# Changing an antibody Fv against a DNA polymerase III gamma subunit domain

The binder covers a patch of helices and adjoining loops, where charged side chains lie among nonpolar ones. This surface belongs to a DNA polymerase III gamma subunit domain-containing protein from a Candidatus Nealsonbacteria bacterium. All structures and binding changes here come from computer prediction, with no lab measurement.

Target sequence: MELVSKFCDFLCQKKASEAINFLNEITEKGSDLQEFAKILINYLRQALILRLSGLSAKEAENPLITGLTKEEFQKLEKQAFAFTEGELRNILNLFLEAENKMKYSPIPQLPLELAIIESCGIT

Starting Fv: VH: EVKLVESGGGLVKPGGSLKLSCAASGFTFSDAYMSWVRQSPEKRLEWVAEVEDDGSEKYYPDTVTGRFTISRDNAKNILYLEMSSLRSEDTAMYYCTRDKLGSPKVVVFDYWGQGTLVTVSA VL: DILLTQSPASLSASVGETVTITCRASENISGFLAWYQQKQGKSPQLLVYNDYFLYEGVPSRFSGSGSDTQFSLKINTLQPEDFGTYYCQHSYNYPITFGGGTKLEIK

The predicted pose of the binder on its target:
């Protein structure tokens, strides 16, 4: 959760190089990139659900978004509303495609790196 | 390159009317929420209108409600502000702005035109 | 309406110094605060949004922080091009309001 949330801060700010460096750092520390990708996809899905549900303190208690502390939810909300709805859908699709391609990539991190570049080049 | 170019400002007497235009280019205008923000001679910024991407919903502060009307022509990529019953307090530089996020609750202005000056004086 | 109170109203600093500008909201705004820079004779330009996200192309010496009612813009290692007026803006509820501005003058 913490790693994925920090990674999303780079995507929100279109900091492609920093996001790629972050992936390399967590890999060097022994993190499983496929597990990271799956957690990231669920995080982005939650962001999209929040974006579609609208912004409200009362409405922030969406039953499809559970298991977050108040602080984690507030950060997810800020990240979700750093994108238009269309941008967030496109980013989610890019990382879904990247996660699927990781199974067949001779360079395991490459599909994620390409997804980062495309996510930061949207607009 | 995103460009917002305002026009239609000028000198007008109290009670008068004026229509501002903003020509937009460099982005898909019909996908963006658009706003007008004014800056007084004292350099205070005030948001005065927002319109959703399809023109269906419009928002105003109480200071201009009933006197100002925002509208858009998505075929021509032009944003408008119709001002009536003008007062000396309406004297300001009027900026055309794009709302980065396209949400009625989270409004952030990432592009600003150079402004058009409206002066209301007797 | 949500009132944003900026402090200080003006300040002077030397190139290379670090400064902090504050913005206080009259209500909890759930962290949707933006910062703008306006140089003399120019329109405002977005620096920071949603409290701490740096807008594309803005130098990393700028940073935003804060939550709820207390927010800050920090400028590390001031450059000559950083002089101007800084405004905070919330978008929690209509009407959208701006702070009164902080004028930054380089000594």
């Amino acid at each position: 959760m913490e790693l994925v949330s920090k990674f999303c801060d780079f995507l929100c700010q279109k900091k492609a190089s920093e996001a790629i460096n972050f992936l390399n750092e967590i890999t060097e520390k022994g993190s499983d990139l496929q597990e990271f990708a799956k957690i990231l996809i669920n995080y982005l899905r939650q962001a999209l659900i929040l974006r579609l549900s609208g912004l409200s303190a009362k409405e922030a208690e969406n039953p499809l978004i559970t298991g977050l502390t108040k602080e984690e939810f507030q950060k997810l909300e800020k990240q979700a509303f750093a994108f238009t709805e269309g941008e967030l859908r496109n980013i989610l699709n890019l990382f879904l495609e990247a996660e699927n391609k990781m199974k067949y990539s001779p360079i395991p991190q490459l599909p994620l790196e390409l997804a980062i570049i495309e996510s930061c080049g949207i607009t | 390159e995103v460009k917002l170019v305002e026009s239609g400002g000028g000198l007008v007497k109290p009670g008068g009317s004026l229509k501002l235009s903003c020509a937009a280019s460099g982005f898909t205008f019909s996908d963006a929420y658009m706003s007008w923000v004014r800056q007084s001679p004292e350099k205070r910024l005030e948001w005065v209108a927002e319109v959703e991407d399809d023109g269906s919903e419009k928002y105003y502060p109480d200071t201009v409600t009933g006197r100002f009307t925002i509208s858009r022509d998505n075929a021509k990529n032009i944003l408008y502000l119709e001002m009536s019953s003008l007062r000396s307090e309406d004297t300001a530089m009027y900026y055309c702005t794009r709302d980065k996020l396209g949400s009625p609750k989270v409004v952030v202005f990432d592009y600003w035109g150079q402004g058009t000056l409206v002066t209301v004086s007797a | 309406d949500i009132l944003l109170t900026q402090s200080p109203a003006s300040l002077s600093a030397s190139v290379g110094e670090t400064v902090t500008i504050t913005c206080r909201a009259s209500e909890n705004i759930s962290g949707f605060l933006a910062w703008y820079q306006q140089k003399q004779g120019k329109s405002p330009q977005l620096l920071v949004y949603n409290d701490y996200f740096l807008y594309e192309g803005v130098p990393s010496r700028f940073s935003g922080s804060g939550s709820d009612t207390q927010f800050s813009l920090k400028i590390n290692t001031l450059q000559p091009e950083d002089f101007g007026t800084y405004y905070c803006q919330h978008s929690y509820n209509y009407p959208i309001t701006f702070g009164g501005g902080t004028k930054l003058e380089i000594k």

Binder residues carry HC (heavy chain) or LC (light chain), numbered sequentially along each chain; unprefixed residues are the target's. At the start, HC CDR3 lies against R51, L55 and F81 to F83, while LC CDR1 and CDR2 cover E77 to A82, with CDR2 also reaching D9, C12 and Q13. Each round is compared with the parent, the best design so far.

## Round 1: LC F53E

LC F53, in CDR2, rests against D9, C12, Q13, K78, Q79 and A82. The predicted effect of glutamate is strongly negative, and the model cannot place the variant reliably. A carboxylate near D9, with nonpolar packing lost, is probably unwelcome. The parent stays.

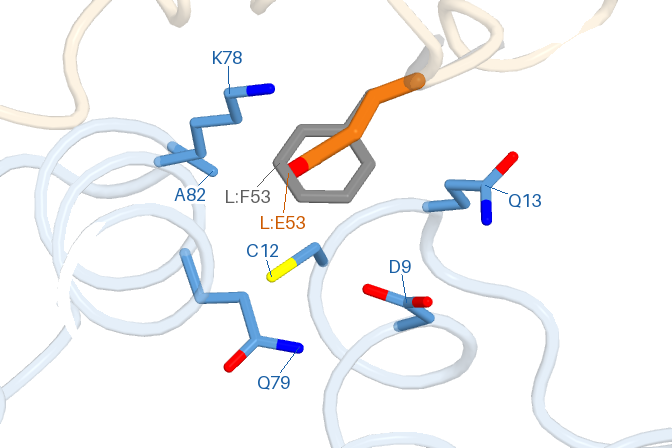
LC F53E laid onto the parent's pose near D9, C12, Q13 and K78, with the old side chain gray, the new one orange and target residues blue. Each close-up shows one of several predicted models, with close polar atoms joined by dashes; the text follows the consensus of the predictions, so the two can differ.

## Round 2: LC F53Y

Tyrosine adds a hydroxyl to the same ring between C12, Q13 and A82. The modelled interaction gets much weaker, leaving the binding geometry uncertain. The site may lack room or a partner for the hydroxyl, and the change is dropped.

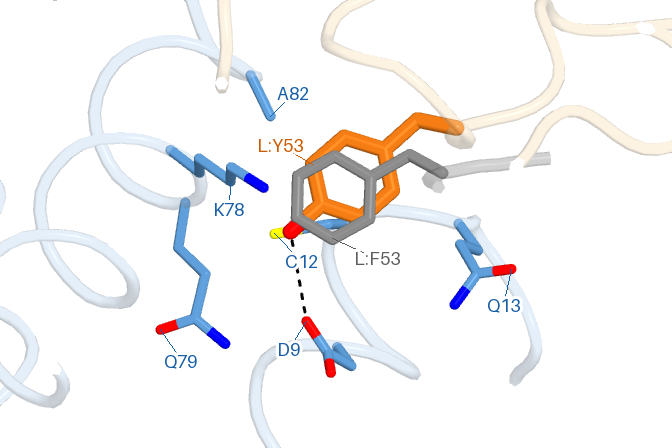
LC F53Y with D9, C12, Q13, K78, Q79 and A82.

## Round 3: LC L54Y

LC L54 hydrogen-bonds to Q13 through its backbone. Tyrosine is expected to reduce affinity, so leucine stays. The new residue only grazes Q13, LC F53 leaves D9, and LC Y49 switches its hydrogen bond from the C12 backbone to that of A82. The larger side chain seems to shift the loop.

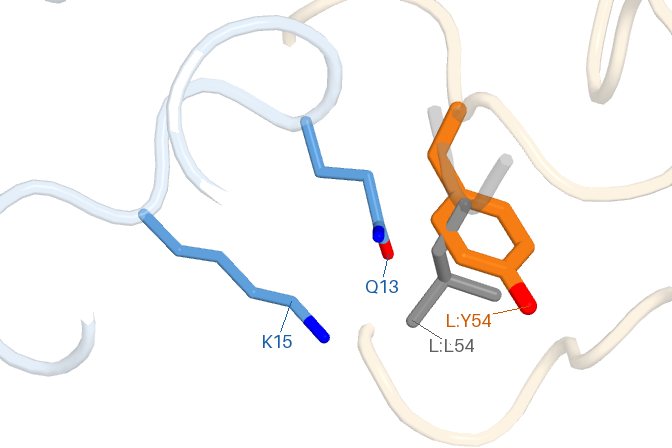
LC L54Y beside Q13 and K15.

## Round 4: LC D51I

LC D51 forms a salt bridge with K78. With isoleucine, the Fv is far less likely to bind, by the model, and no dependable complex emerges. K78 presumably needs its countercharge. The parent is retained.

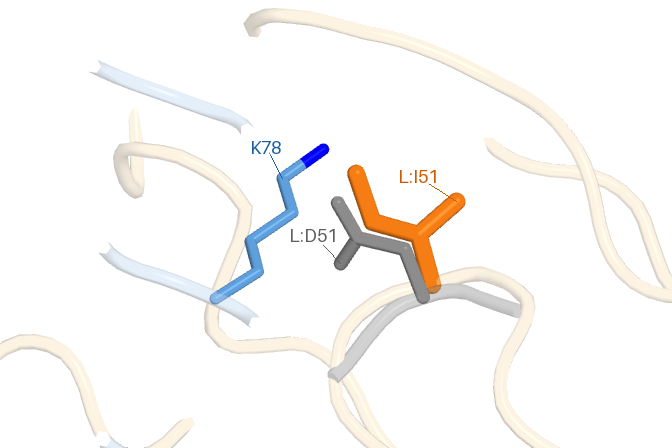
LC D51I laid onto the parent's pose next to K78.

## Round 5: HC K105V

HC K105, in CDR3, lies against L55 and hydrogen-bonds to its backbone. Valine is expected to hurt badly and is set aside. The variant has no trustworthy placement; a short, branched side chain cannot make lysine's hydrogen bond and may also reshape the loop.

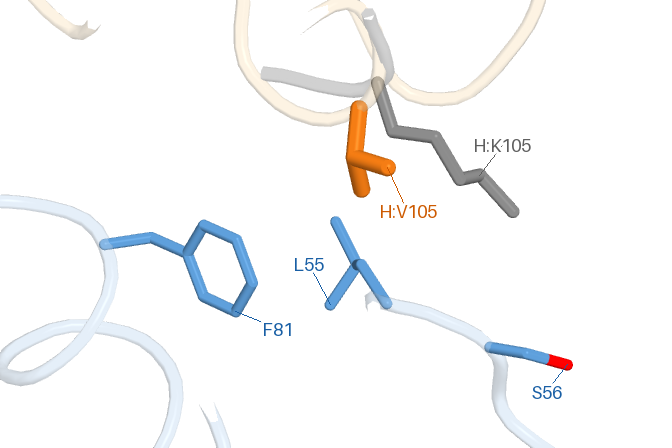
HC K105V laid onto the parent's pose near L55, S56 and F81.

## Round 6: LC G31H

LC G31, in CDR1, only brushes K78. Histidine has a large negative predicted effect, and the docking becomes uncertain. A ring may not fit this close to the target helix, so glycine remains.

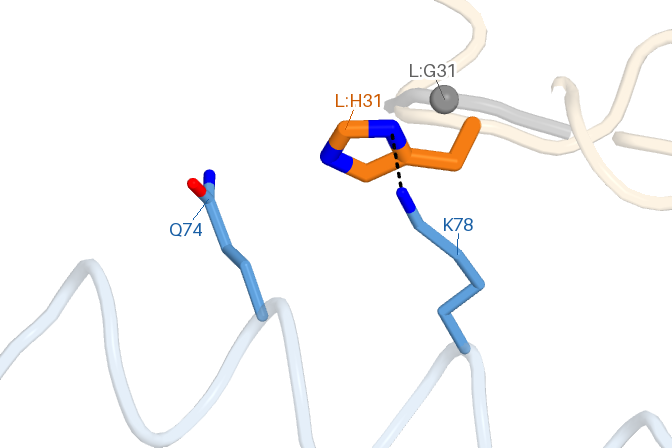
LC G31H near Q74 and K78.

## Round 7: LC G31D

The same glycine beside K78 becomes aspartate. This is expected to reduce affinity sharply, again without a reliable complex, and is discarded. Since even a charge complementary to K78 fails, the position probably needs glycine's small size or backbone freedom.

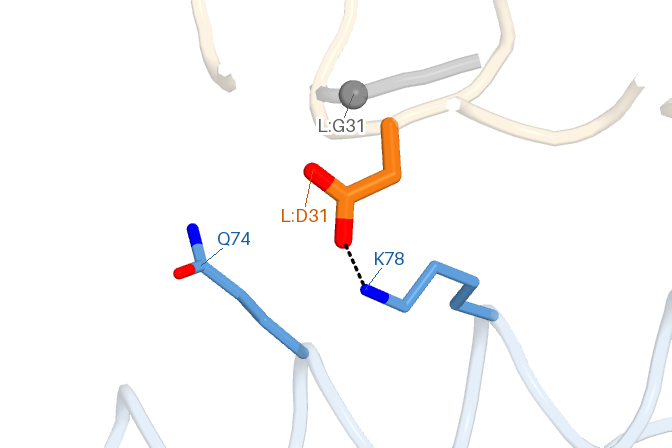
LC G31D near Q74 and K78.

## Round 8: HC L101T

HC L101 contacts F81, A82 and F83, and its backbone hydrogen-bonds to R51. The modelled interaction gets much stronger with threonine, and this design becomes the parent.

HC T101 keeps the R51 bond but gives up the packing. Elsewhere, LC E56 gains a salt bridge with K14 and LC Y52 loses D9. The smaller residue may let the Fv settle differently, though these contacts do not clearly explain so large a gain.

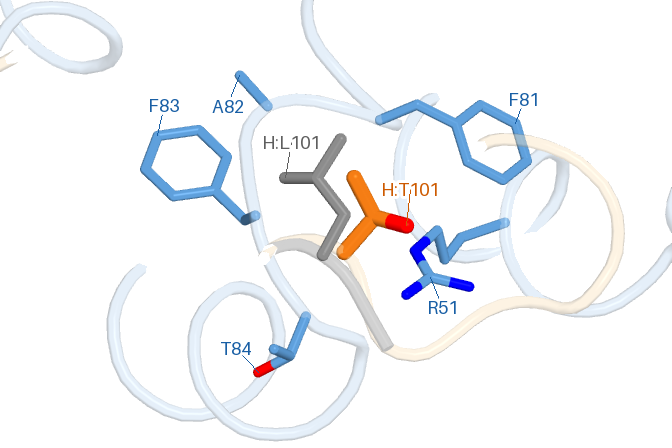
HC L101T with R51, F81, A82, F83 and T84.

## Round 9: HC G102F

HC G102 also makes a backbone hydrogen bond to R51. Phenylalanine leaves the Fv much less likely to bind, by the model, which finds no convincing arrangement. The ring plausibly crowds the target or distorts a turn that needs glycine. The parent stands.

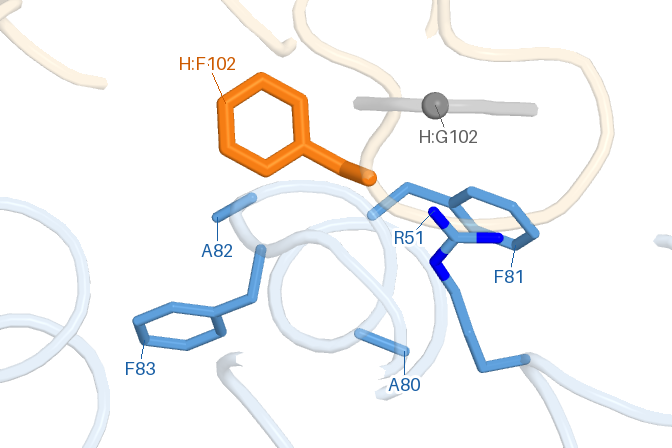
HC G102F laid onto the parent's pose near R51 and A80 to F83.

## Round 10: LC Y92Q

LC Y92, in CDR3, has no consistent contact with the target. Glutamine is expected to hurt greatly and is not kept. The complex becomes uncertain, for reasons the contacts do not reveal.

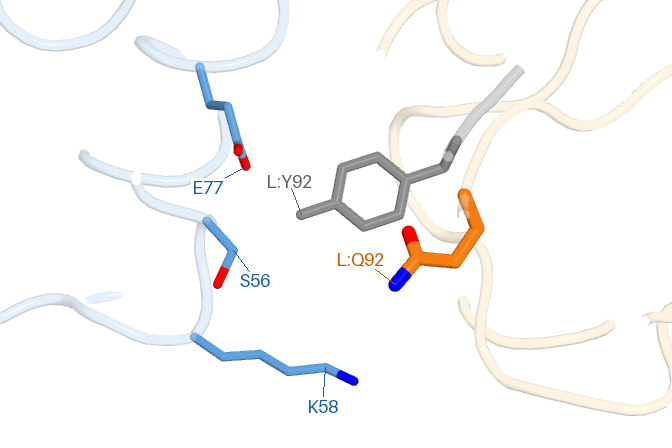
LC Y92Q laid onto the parent's pose near S56, K58 and E77.

## Round 11: LC F32H

LC F32, in CDR1, sits against E77, K78 and F81. For histidine the predicted effect is heavily negative, with no secure binding mode. A smaller, polar ring probably covers F81 and the side-chain carbons of K78 poorly. Phenylalanine stays.

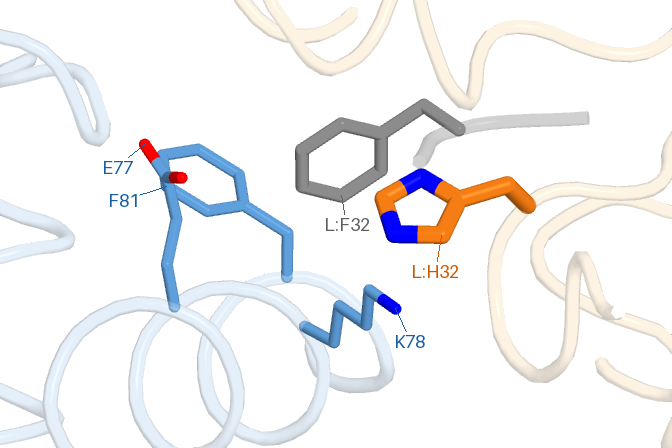
LC F32H with E77, K78 and F81.

## Round 12: LC F53L

LC F53 still touches D9, C12, Q13, K78, Q79 and A82. Leucine is expected to enhance affinity, and it joins HC L101T in the parent.

LC L53 touches just C12 and Q13. LC Y52 recovers its packing and hydrogen bond with D9, while the salt bridge from LC E56 to K14 is lost. A more compact nonpolar residue may let its neighbour sit better.

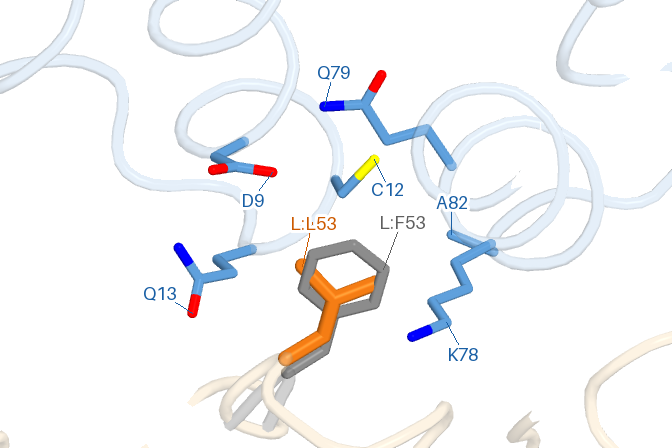
LC F53L with D9, C12, Q13, K78, Q79 and A82.

## Round 13: LC Y92R

LC Y92, still without a lasting target contact, becomes arginine. The modelled interaction weakens greatly, no clear placement is found, and the parent holds. With glutamine also disfavored, tyrosine may be supporting the Fv's own loops, although the contacts cannot confirm this.

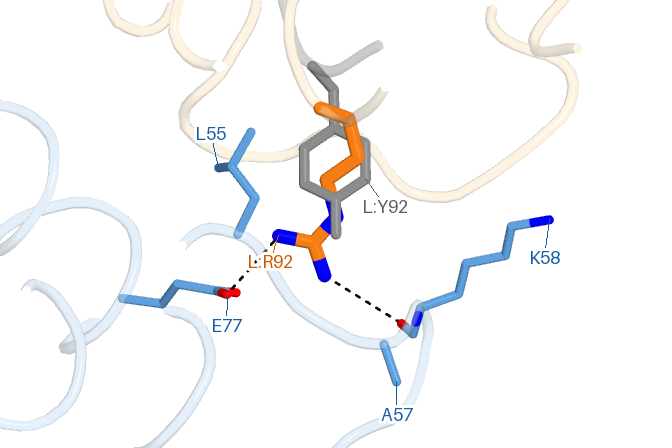
LC Y92R near L55, A57, K58 and E77.

## Round 14: LC D51K

LC D51 now leans on K78 as well as pairing with its charge. Lysine is expected to reduce affinity severely and is rejected. The model cannot dock it with confidence. Like isoleucine it removes the salt bridge, and it probably repels K78 too.

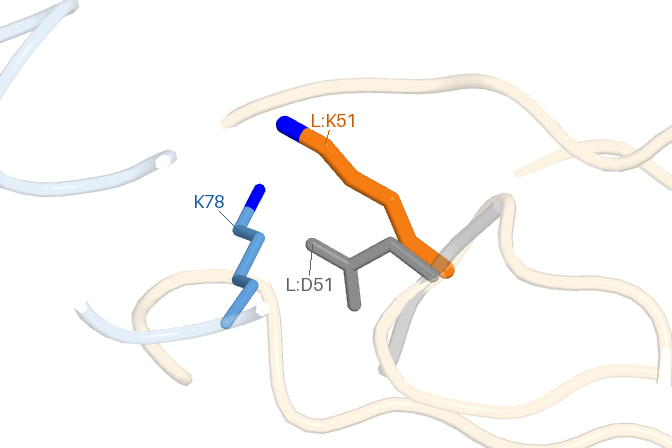
LC D51K laid onto the parent's pose next to K78.

## Round 15: LC S30R

LC S30, in CDR1, makes only glancing contact with K78. With arginine the Fv is more likely to bind, by the model, and the change is carried forward.

LC R30 forms a salt bridge with E77, hydrogen-bonds to the backbones of A57 and E59, and rests on A60. Packing also appears between HC T101 and F81, LC F32 and L55, and LC N50 and K78. The long, charged side chain seems to tie a target loop and helix to the Fv, reaching partners that serine cannot.

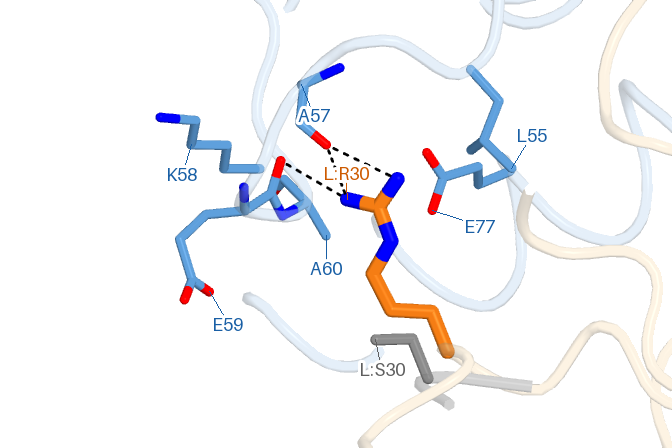
LC S30R with L55, A57, K58, E59, A60 and E77.

## Round 16: LC L53W

LC L53 contacts C12 and Q13. The predicted effect of tryptophan is strongly negative, so leucine is retained. The indole adds contact with A82, but HC K100 loses its hydrogen bond to the A82 backbone, and HC T101 loses both R51 and F81. Extra bulk here appears to push HC CDR3 off the target.

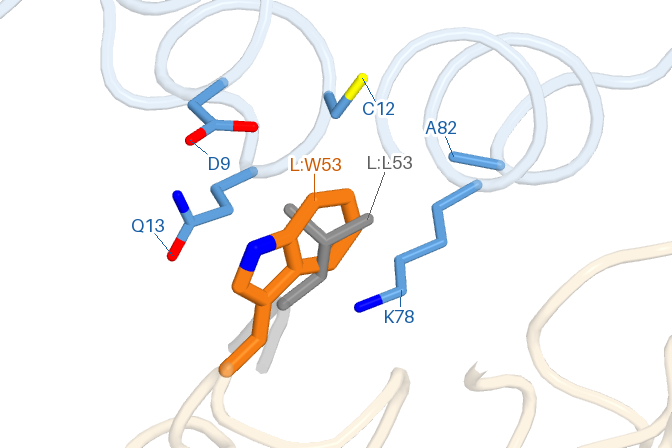
LC L53W with D9, C12, Q13, K78 and A82.

## Round 17: LC F32I

LC F32 now spans L55, E77, K78 and F81. The modelled interaction gets weaker with isoleucine, and the parent is unchanged. LC I32 keeps only L55. HC S103 gains a hydrogen bond to R51 and LC D51 packs against K78, but these apparently do not make up for the broad, nonpolar ring.

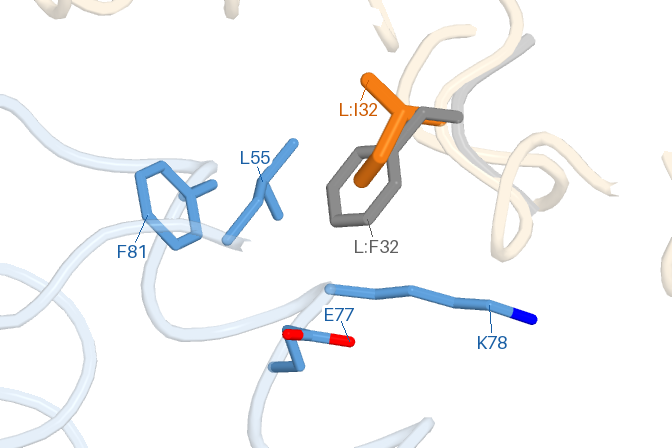
LC F32I with L55, E77, K78 and F81.

## The resulting design

The best design combines HC L101T with LC S30R/F53L. Its interface is predicted with confidence, and it is far more likely to bind than the starting Fv, by the model.

Final Fv: VH: EVKLVESGGGLVKPGGSLKLSCAASGFTFSDAYMSWVRQSPEKRLEWVAEVEDDGSEKYYPDTVTGRFTISRDNAKNILYLEMSSLRSEDTAMYYCTRDKTGSPKVVVFDYWGQGTLVTVSA VL: DILLTQSPASLSASVGETVTITCRASENIRGFLAWYQQKQGKSPQLLVYNDYLLYEGVPSRFSGSGSDTQFSLKINTLQPEDFGTYYCQHSYNYPITFGGGTKLEIK

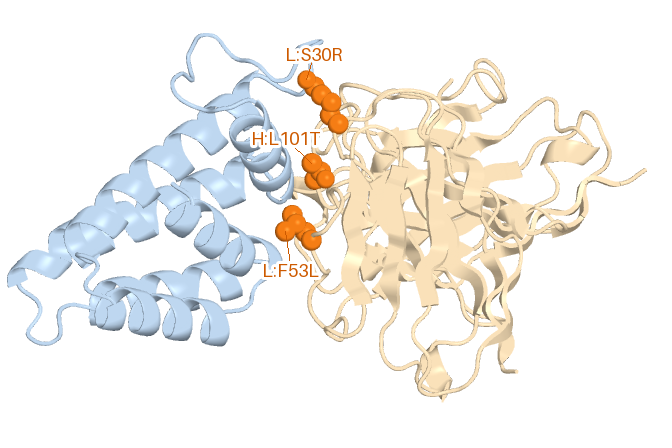
The whole final complex, with the target pale blue, the binder pale orange and the side chains that differ from the start as orange spheres.

## What this target wants

The predictions favor an interface centred on K78 and F81. K78 prefers an acidic partner at LC 51, and LC N50 hydrogen-bonds to the backbones of both residues. F81 and L55 take nonpolar cover from HC V106 and LC F32, where phenylalanine outperforms histidine and isoleucine. At the edge, arginine at LC 30 suits E77 and the A57 to A60 loop.

Elsewhere the model favors compact residues: leucine at LC 53 against C12 and Q13, leaving LC Y52 to engage D9, and threonine at HC 101, whose backbone joins that of HC G102 in binding R51. More contacts from one residue do not guarantee a better prediction.

The predictions argue against glutamate, tyrosine or tryptophan at LC 53, losing the acid at LC 51, and replacing the glycines at LC 31 and HC 102. They also favor keeping LC L54, HC K105 and LC Y92, on the few substitutions tried.